User: The target is a DNA-binding HxlR family transcriptional regulator from Actinomycetes.

Target sequence: MSIAIDVVGGKWKLHLMWVLAEGPQRFGQIRRLLTGVSEKVLAENLRHLEAAGVVHREIYPEIPPRVEYSLTPRGEELSEALSALEAWGDKHRDHVLSCELSTA

Starting antibody Fv: VH: QVQLVQSGAEVKKPGASVKVSCKAFGYTFIVFEIHWVRQAPGQGLEWVGWIKASTGSTNYAQKFQGRVTMTRDTSISTAYMELSRLRSDDTAVYYCARAMRITGTLSIWGQGTMVTVSS VL: DIQMTQSPSSVSASVGDRVTIACRASESIDIYLNWYQQRPGKAPQLLIYAADLLQSGVPSRFSGSGSGTDFTLTINSLQPEDFATYYCQQGYSDSLTFGGGTKLEIK

Structure prediction before any mutation:
Amino acid sequence: MSIAIDVVGGKWKLHLMWVLAEGPQRFGQIRRLLTGVSEKVLAENLRHLEAAGVVHREIYPEIPPRVEYSLTPRGEELSEALSALEAWGDKHRDHVLSCELSTA
Amino acid sequence: QVQLVQSGAEVKKPGASVKVSCKAFGYTFIVFEIHWVRQAPGQGLEWVGWIKASTGSTNYAQKFQGRVTMTRDTSISTAYMELSRLRSDDTAVYYCARAMRITGTLSIWGQGTMVTVSS
Amino acid sequence: DIQMTQSPSSVSASVGDRVTIACRASESIDIYLNWYQQRPGKAPQLLIYAADLLQSGVPSRFSGSGSGTDFTLTINSLQPEDFATYYCQQGYSDSLTFGGGTKLEIK
């Protein structure tokens, strides 16, 4: 089982990587940008990515506290790798789709 | 720190082609799309198309199909837009911009390249 | 293509005024509506994305609202630097489109 698949697997983690590539975001901003995600599901996905070392959660001492999420250096590296994988998928799209049709 | 720097102004005759470059600094080039937007003198903004830096895949506005070609060179973090069979109404400032993938938001813009088409 | 209609095409206002600019999409674009400011001779700059999120560094007197087809940009207490042209743009489709622009002029 690939470690990379374990880290980014699931509906929301790839979208999270793309949102955070733009820079630090607050939880509410992320939730608005990922329409349809529940607070619970978003928190679970962010916690998983934080535990994997690809997302950093920063707490600024304000009243109320300001919490921001960003990509770590490992997360930036993963984002670049995912772009290369997307390129492979696009290059081979027609072949992969024809194989799915032949198994129908 | 994050910025897009475009090539200099161009003066062309009708029927010629122009190729504008857009060099990216301060971010991982292949993670984002580059969009091209033009603005004729005194007019509004007009979307020309985009290129995915990672794949080289493109999407062009229908008005420009067959006349525009967008490419990129990932080794130098540079995108290109080439417009052929130029007409006087192609006179415009051409901007490149980096897009946020999910919202189609053009968050970072180049300084613009004036392309003048005159006989 | 999704057509974006801005109104008004121009507005005359004074420093300190409150101005509202409207943008209508020809079909639902959910929240994927962005606002740009363009000063004469300059590239456009992002003000608001996803209908109501302020870009970093944008003053709080700017606000956005709306979803679906009808969106507004509001500028509270106009400042001299706010006299510019404003564009809405939908990012819902793979093919982006802009509104026609609203020129905000000093009265």

Reply: All structures and binding effects discussed here are predictions, and none is a measurement.

User: Numbering each chain sequentially, with H: for heavy, L: for light and no prefix for the target, the first mutant has R to H at position H:101 and I to L at H:102. The arginine touches W18 and pairs with E86, while the isoleucine touches target H15. What happens?

Reply: It ranks worse than the parent sequence. No reliable pose emerges, so losing the E86 salt bridge is only a plausible cause.

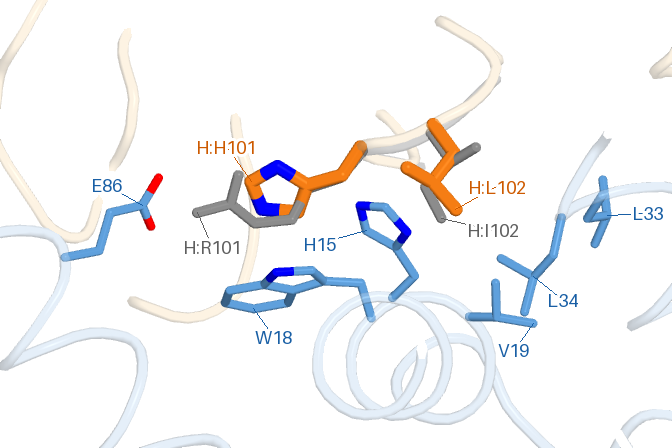
R to H at H:101 and I to L at H:102, with old side chains gray, new ones orange, and target residues including H15, W18 and E86 blue. Each close-up shows one of several predicted models, with close polar atoms joined by dashes; the text goes by what most predictions agree on, which may be fewer bonds.

User: What about F to V at position H:32 and S to L at H:54? The phenylalanine rests against A21 and E22, the serine against S83.

Reply: This mutant ranks far worse and cannot be placed with confidence. Valine may leave a gap, or leucine may crowd the target helix.

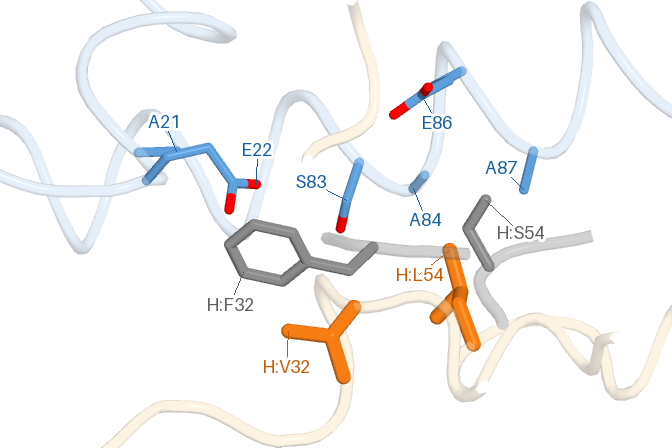
F to V at H:32 and S to L at H:54, near target A21, E22 and S83.

User: And S to N at position H:54, beside S83, with G to N at H:104, which has no consistent contact?

Reply: It ranks better and becomes the parent sequence. H:N54 hydrogen-bonds to E86 and the S83 backbone and touches A87, although H:K52 loses its E86 salt bridge and H:I102 leaves target H15. The longer polar side chain probably helps, but H:N104, still without steady contact, could contribute indirectly.

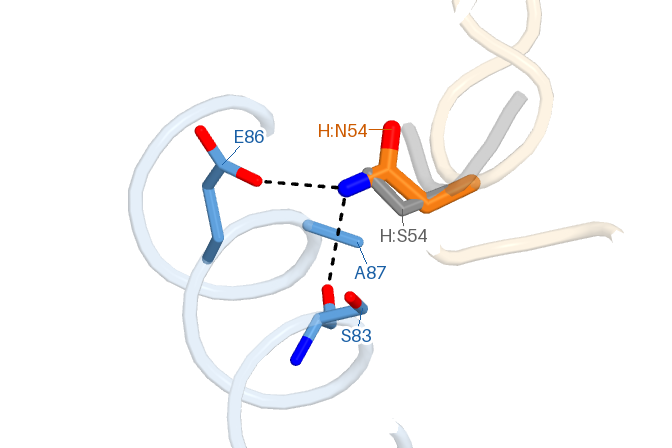
S to N at H:54, with target S83, E86 and A87.

User: Next is V to S at position H:31 with A to L at L:51. The valine touches S79, and the alanine grazes R32.

Reply: The pair ranks worse. H:S31 hydrogen-bonds to S83 and L:L51 still only grazes R32, while H:I30 loses E80 and L:L53 loses R32. The new bond apparently cannot repay the lost packing.

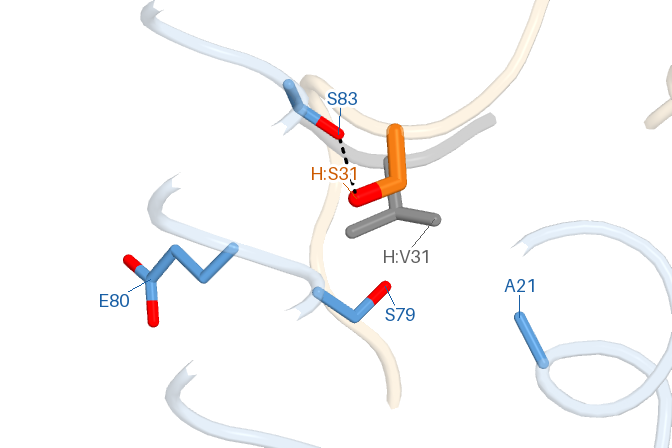
V to S at H:31, near target S79, E80 and S83.

User: How about F to H at position H:32 and M to S at H:100? Both old residues touch E22, and the phenylalanine also meets A21.

Reply: It ranks about the same, so the parent sequence stays. Histidine keeps the A21 contact and hydrogen-bonds to E22, which serine still touches. This patch seems to tolerate polar replacements.

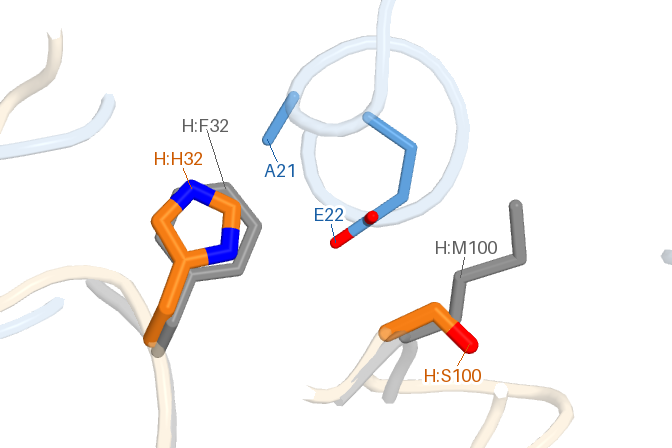
F to H at H:32 and M to S at H:100, beside target A21 and E22.

User: What of R to N at position H:98 and L to V at L:53? The arginine forms a salt bridge with E22, and the leucine lies against R32 and L33.

Reply: That ranks far worse, with no dependable pose. Asparagine lacks the charge and valine has less reach, so either could be responsible.

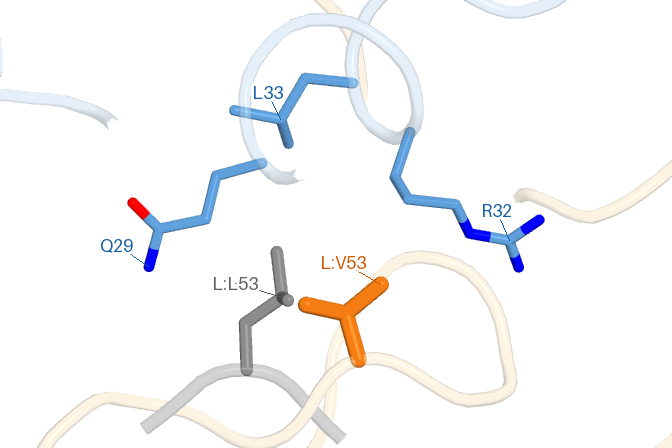
L to V at L:53, with target Q29, R32 and L33.

User: Consider V to T at position H:31 and I to D at L:31, where the old residues touch S79 and R32 respectively.

Reply: The mutant ranks far worse, and its placement is uncertain. Aspartate might seem a natural partner for R32, but the nonpolar stem of an arginine may be better served by isoleucine. Threonine could also cost packing.

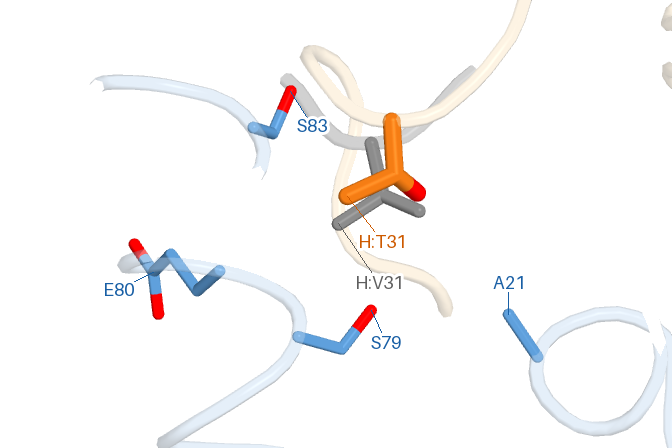
V to T at H:31, near target S79, E80 and S83.

User: Suppose V to T at position H:31 comes with N to S at H:54 instead. The valine touches S79, and the asparagine engages S83, E86 and A87.

Reply: This ranks worse. Threonine only brushes S79, E80 and S83, and serine hardly reaches S83. H:K52 regains its E86 salt bridge, but that seems too little to replace the packing and the asparagine's hydrogen bonds.

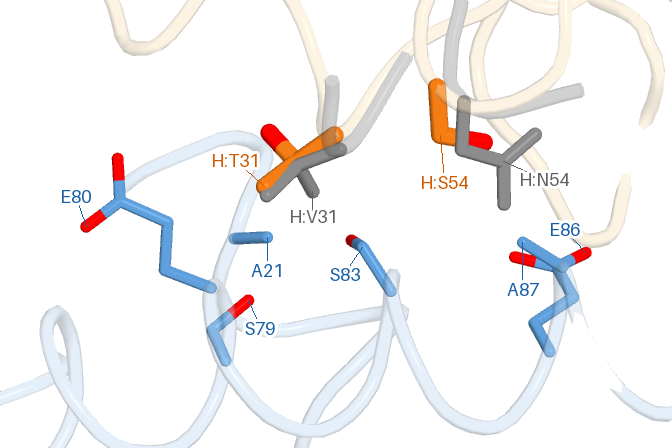
V to T at H:31 and N to S at H:54, along target S79, S83, E86 and A87.

User: What does T to S at both positions H:28 and H:55 do? These threonines touch E80 and A87 respectively.

Reply: The result ranks better, and both mutations carry forward. The serines keep those contacts, with H:S28 adding a hydrogen bond to E80 and H:S55 one to D90. Elsewhere H:V31 reaches E80, H:K52 pairs with E86 and H:I102 returns to target H15. Dropping the methyl groups may let the hydroxyls turn toward the acids.

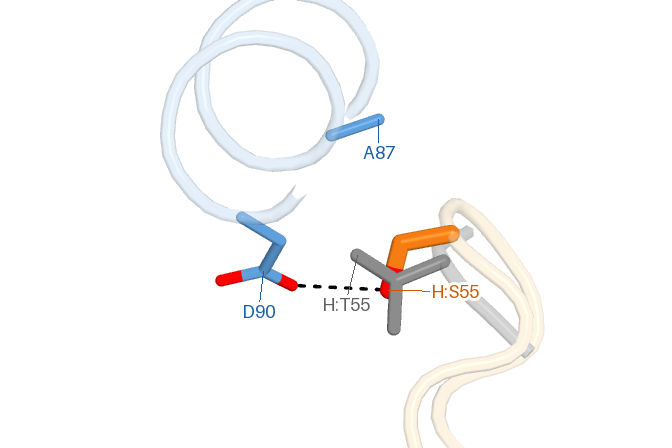
T to S at H:55, beside target A87 and D90.

User: Now take K to H at position H:52 and Y to F at L:49. The lysine pairs with E86 and D90, while the framework tyrosine hydrogen-bonds to Q25 and touches L33.

Reply: Together they rank far worse. Histidine offers a hydrogen bond to E86 in place of the salt bridges, and phenylalanine keeps L33 but cannot bond to Q25. The bonds from H:N54 to E86 and H:S107 to E22 also disappear, though H:N54 gains one to S83. A depleted polar network is the likely cause.

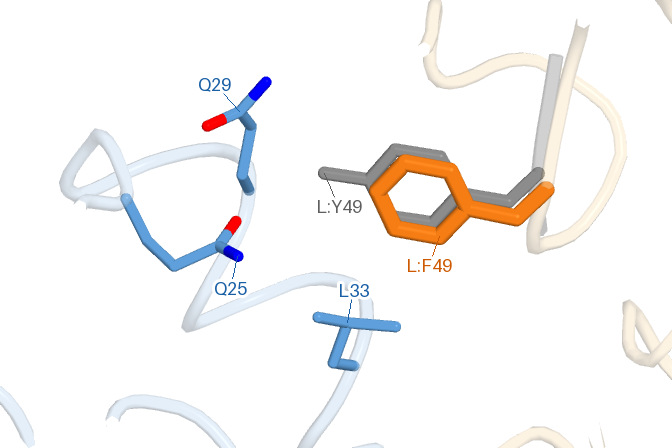
Y to F at L:49, with target Q25, Q29 and L33.

User: And R to Y at position H:98 with S to R at H:107? Both old residues hold E22, by a salt bridge and a hydrogen bond respectively.

Reply: This combination ranks far worse. Tyrosine merely skims A21, and the new arginine touches E22 and bonds to its backbone without forming a salt bridge. Other hydrogen bonds appear, but H:I30, H:V31 and H:F32 lose packing. The positive charge probably needs precise placement.

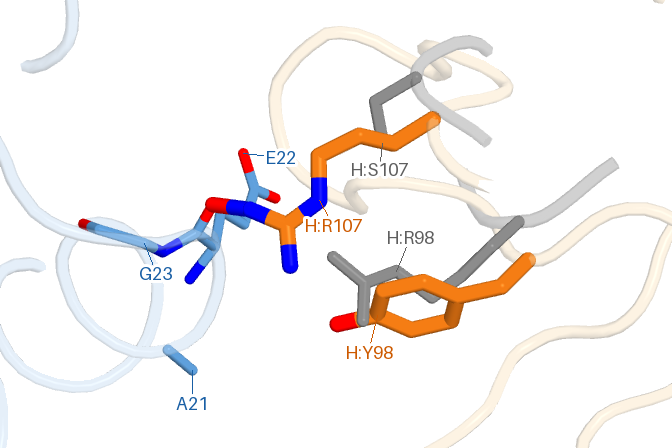
R to Y at H:98 and S to R at H:107, around target A21, E22 and G23.

User: How do S to V at position H:57 and I to P at H:102 fare? The serine just brushes D90, and the isoleucine contacts target H15.

Reply: They rank better, giving a new parent sequence. Valine sits against D90, proline trades target H15 for faint contact with V19 and L33, and H:M100 gains L33. The added packing or a stiffer CDR-H3 loop could explain the gain, but neither mutation is tested alone.

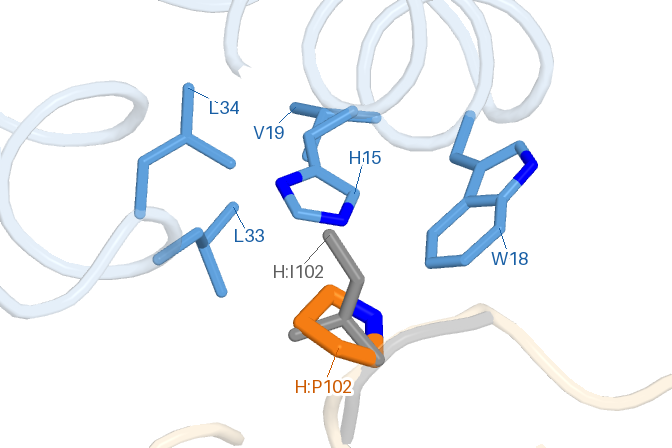
I to P at H:102, near target H15, W18, V19 and L33.

User: What about S to T at position H:107, which hydrogen-bonds to E22, and S to D at L:95, which makes no lasting contact?

Reply: The ranking is essentially unchanged, and neither mutation is kept. Threonine preserves the bond and adds packing against E22, H:M100 reaches V19, and L:D95 finds no steady partner. Keeping the hydroxyl is probably what matters.

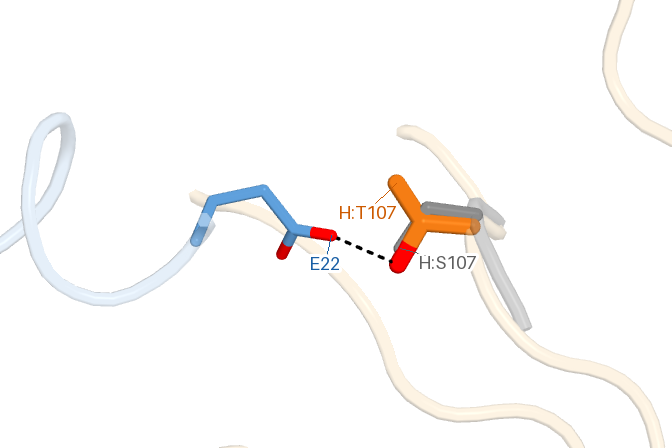
S to T at H:107, beside target E22.

User: Then comes F to M at position H:32 with R to P at H:101. The phenylalanine covers A21 and E22, while the arginine touches W18 and pairs with E86.

Reply: It ranks far worse. Methionine retains the A21 and E22 contacts, and both H:P101 and H:P102 touch W18, but the salt bridge is gone and L:L53 loses L33. With so much packing preserved, the missing charge is the leading suspect.

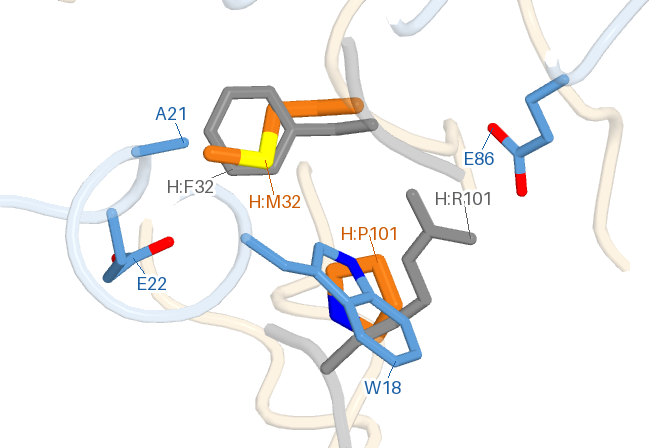
F to M at H:32 and R to P at H:101, with target W18, A21, E22 and E86.

User: What follows from N to D at position H:54 and L to W at L:53? The asparagine engages S83, E86 and A87, and the leucine nestles among Q29, R32 and L33.

Reply: This one ranks far worse and yields no trustworthy pose. Aspartate may be repelled by E86 and D90, and tryptophan may be too bulky.

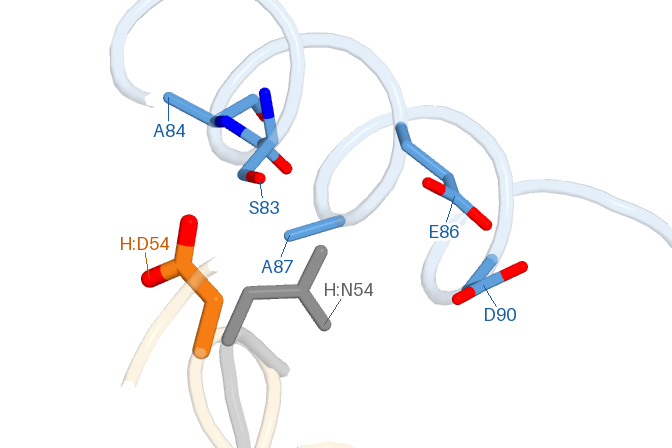
N to D at H:54, near target S83, E86, A87 and D90.

User: And S to E at position H:107 with D to Q at L:52? The serine hydrogen-bonds to E22, and the aspartate forms a salt bridge with R32.

Reply: Against the parent sequence, it ranks worse. Glutamate puts a negative charge beside E22, while glutamine only rests against R32, as L:A50 now does. Both mutations plausibly spoil the charge matching.

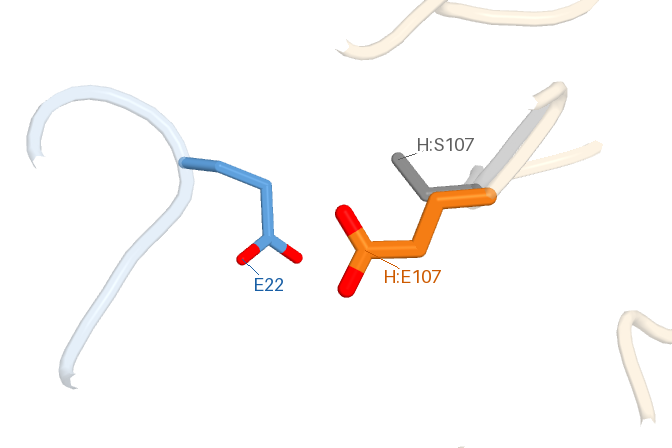
S to E at H:107, beside target E22.

User: What if F to M at position H:32 accompanies R to L at H:101? Again, the old contacts are A21 and E22 for phenylalanine, and W18 and E86 for arginine.

Reply: The mutant ranks far worse, with a pose too uncertain to interpret. Leucine cannot pair with E86, which fits the losses seen with histidine and proline, although each comes with a second mutation.

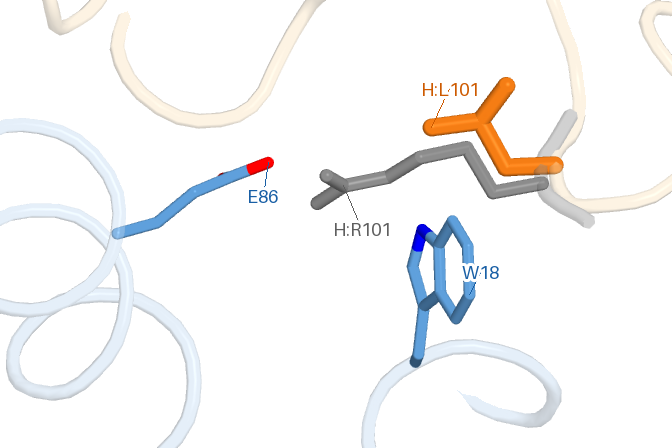
R to L at H:101, with target W18 and E86.

User: Which design ranks best overall?

Reply: It combines T to S at H:28 and H:55, S to N at H:54, S to V at H:57, I to P at H:102 and G to N at H:104. It ranks far better than the start, and its predicted interface is moderately confident.

Its sequence: VH: QVQLVQSGAEVKKPGASVKVSCKAFGYSFIVFEIHWVRQAPGQGLEWVGWIKANSGVTNYAQKFQGRVTMTRDTSISTAYMELSRLRSDDTAVYYCARAMRPTNTLSIWGQGTMVTVSS VL: DIQMTQSPSSVSASVGDRVTIACRASESIDIYLNWYQQRPGKAPQLLIYAADLLQSGVPSRFSGSGSGTDFTLTINSLQPEDFATYYCQQGYSDSLTFGGGTKLEIK

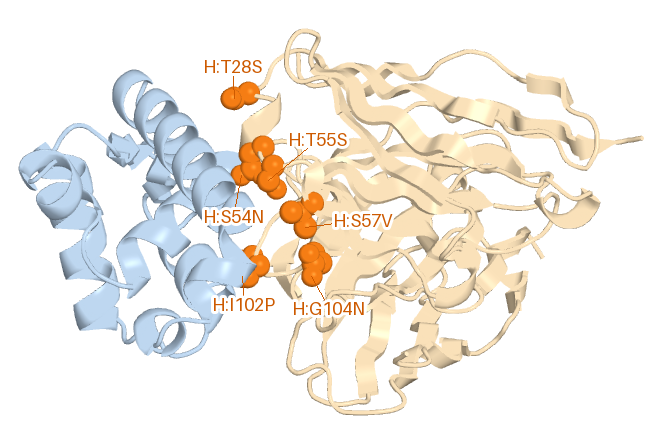
The final complex, with the target pale blue, the binder pale orange and side chains that differ from the start as orange spheres.

User: What does this target want from a binder?

Reply: The predictions favor positive charges facing the acids on its helices: H:R98 at E22, H:R101 at E86 and against W18, and H:K52 at E86 and D90. Around these they favor compact, neutral hydrogen-bonding groups: serine at H:28 for E80 and at H:55 for D90, asparagine at H:54 for S83 and E86, and serine or threonine at H:107 for E22.

Nonpolar packing comes from H:V31, H:V57 and, around R32 and L33, from L:I31 and L:L53. There L:D52 pairs with R32 and L:Y49 bonds to Q25. H:F32 and H:M100 also pack, but tolerate histidine and serine together.

Because the mutations come in pairs, individual preferences remain inferences. The predictions argue against removing or relocating salt bridges, placing acids near E22 or E86, making H:31 or L:31 polar, and changing the size of L:L53.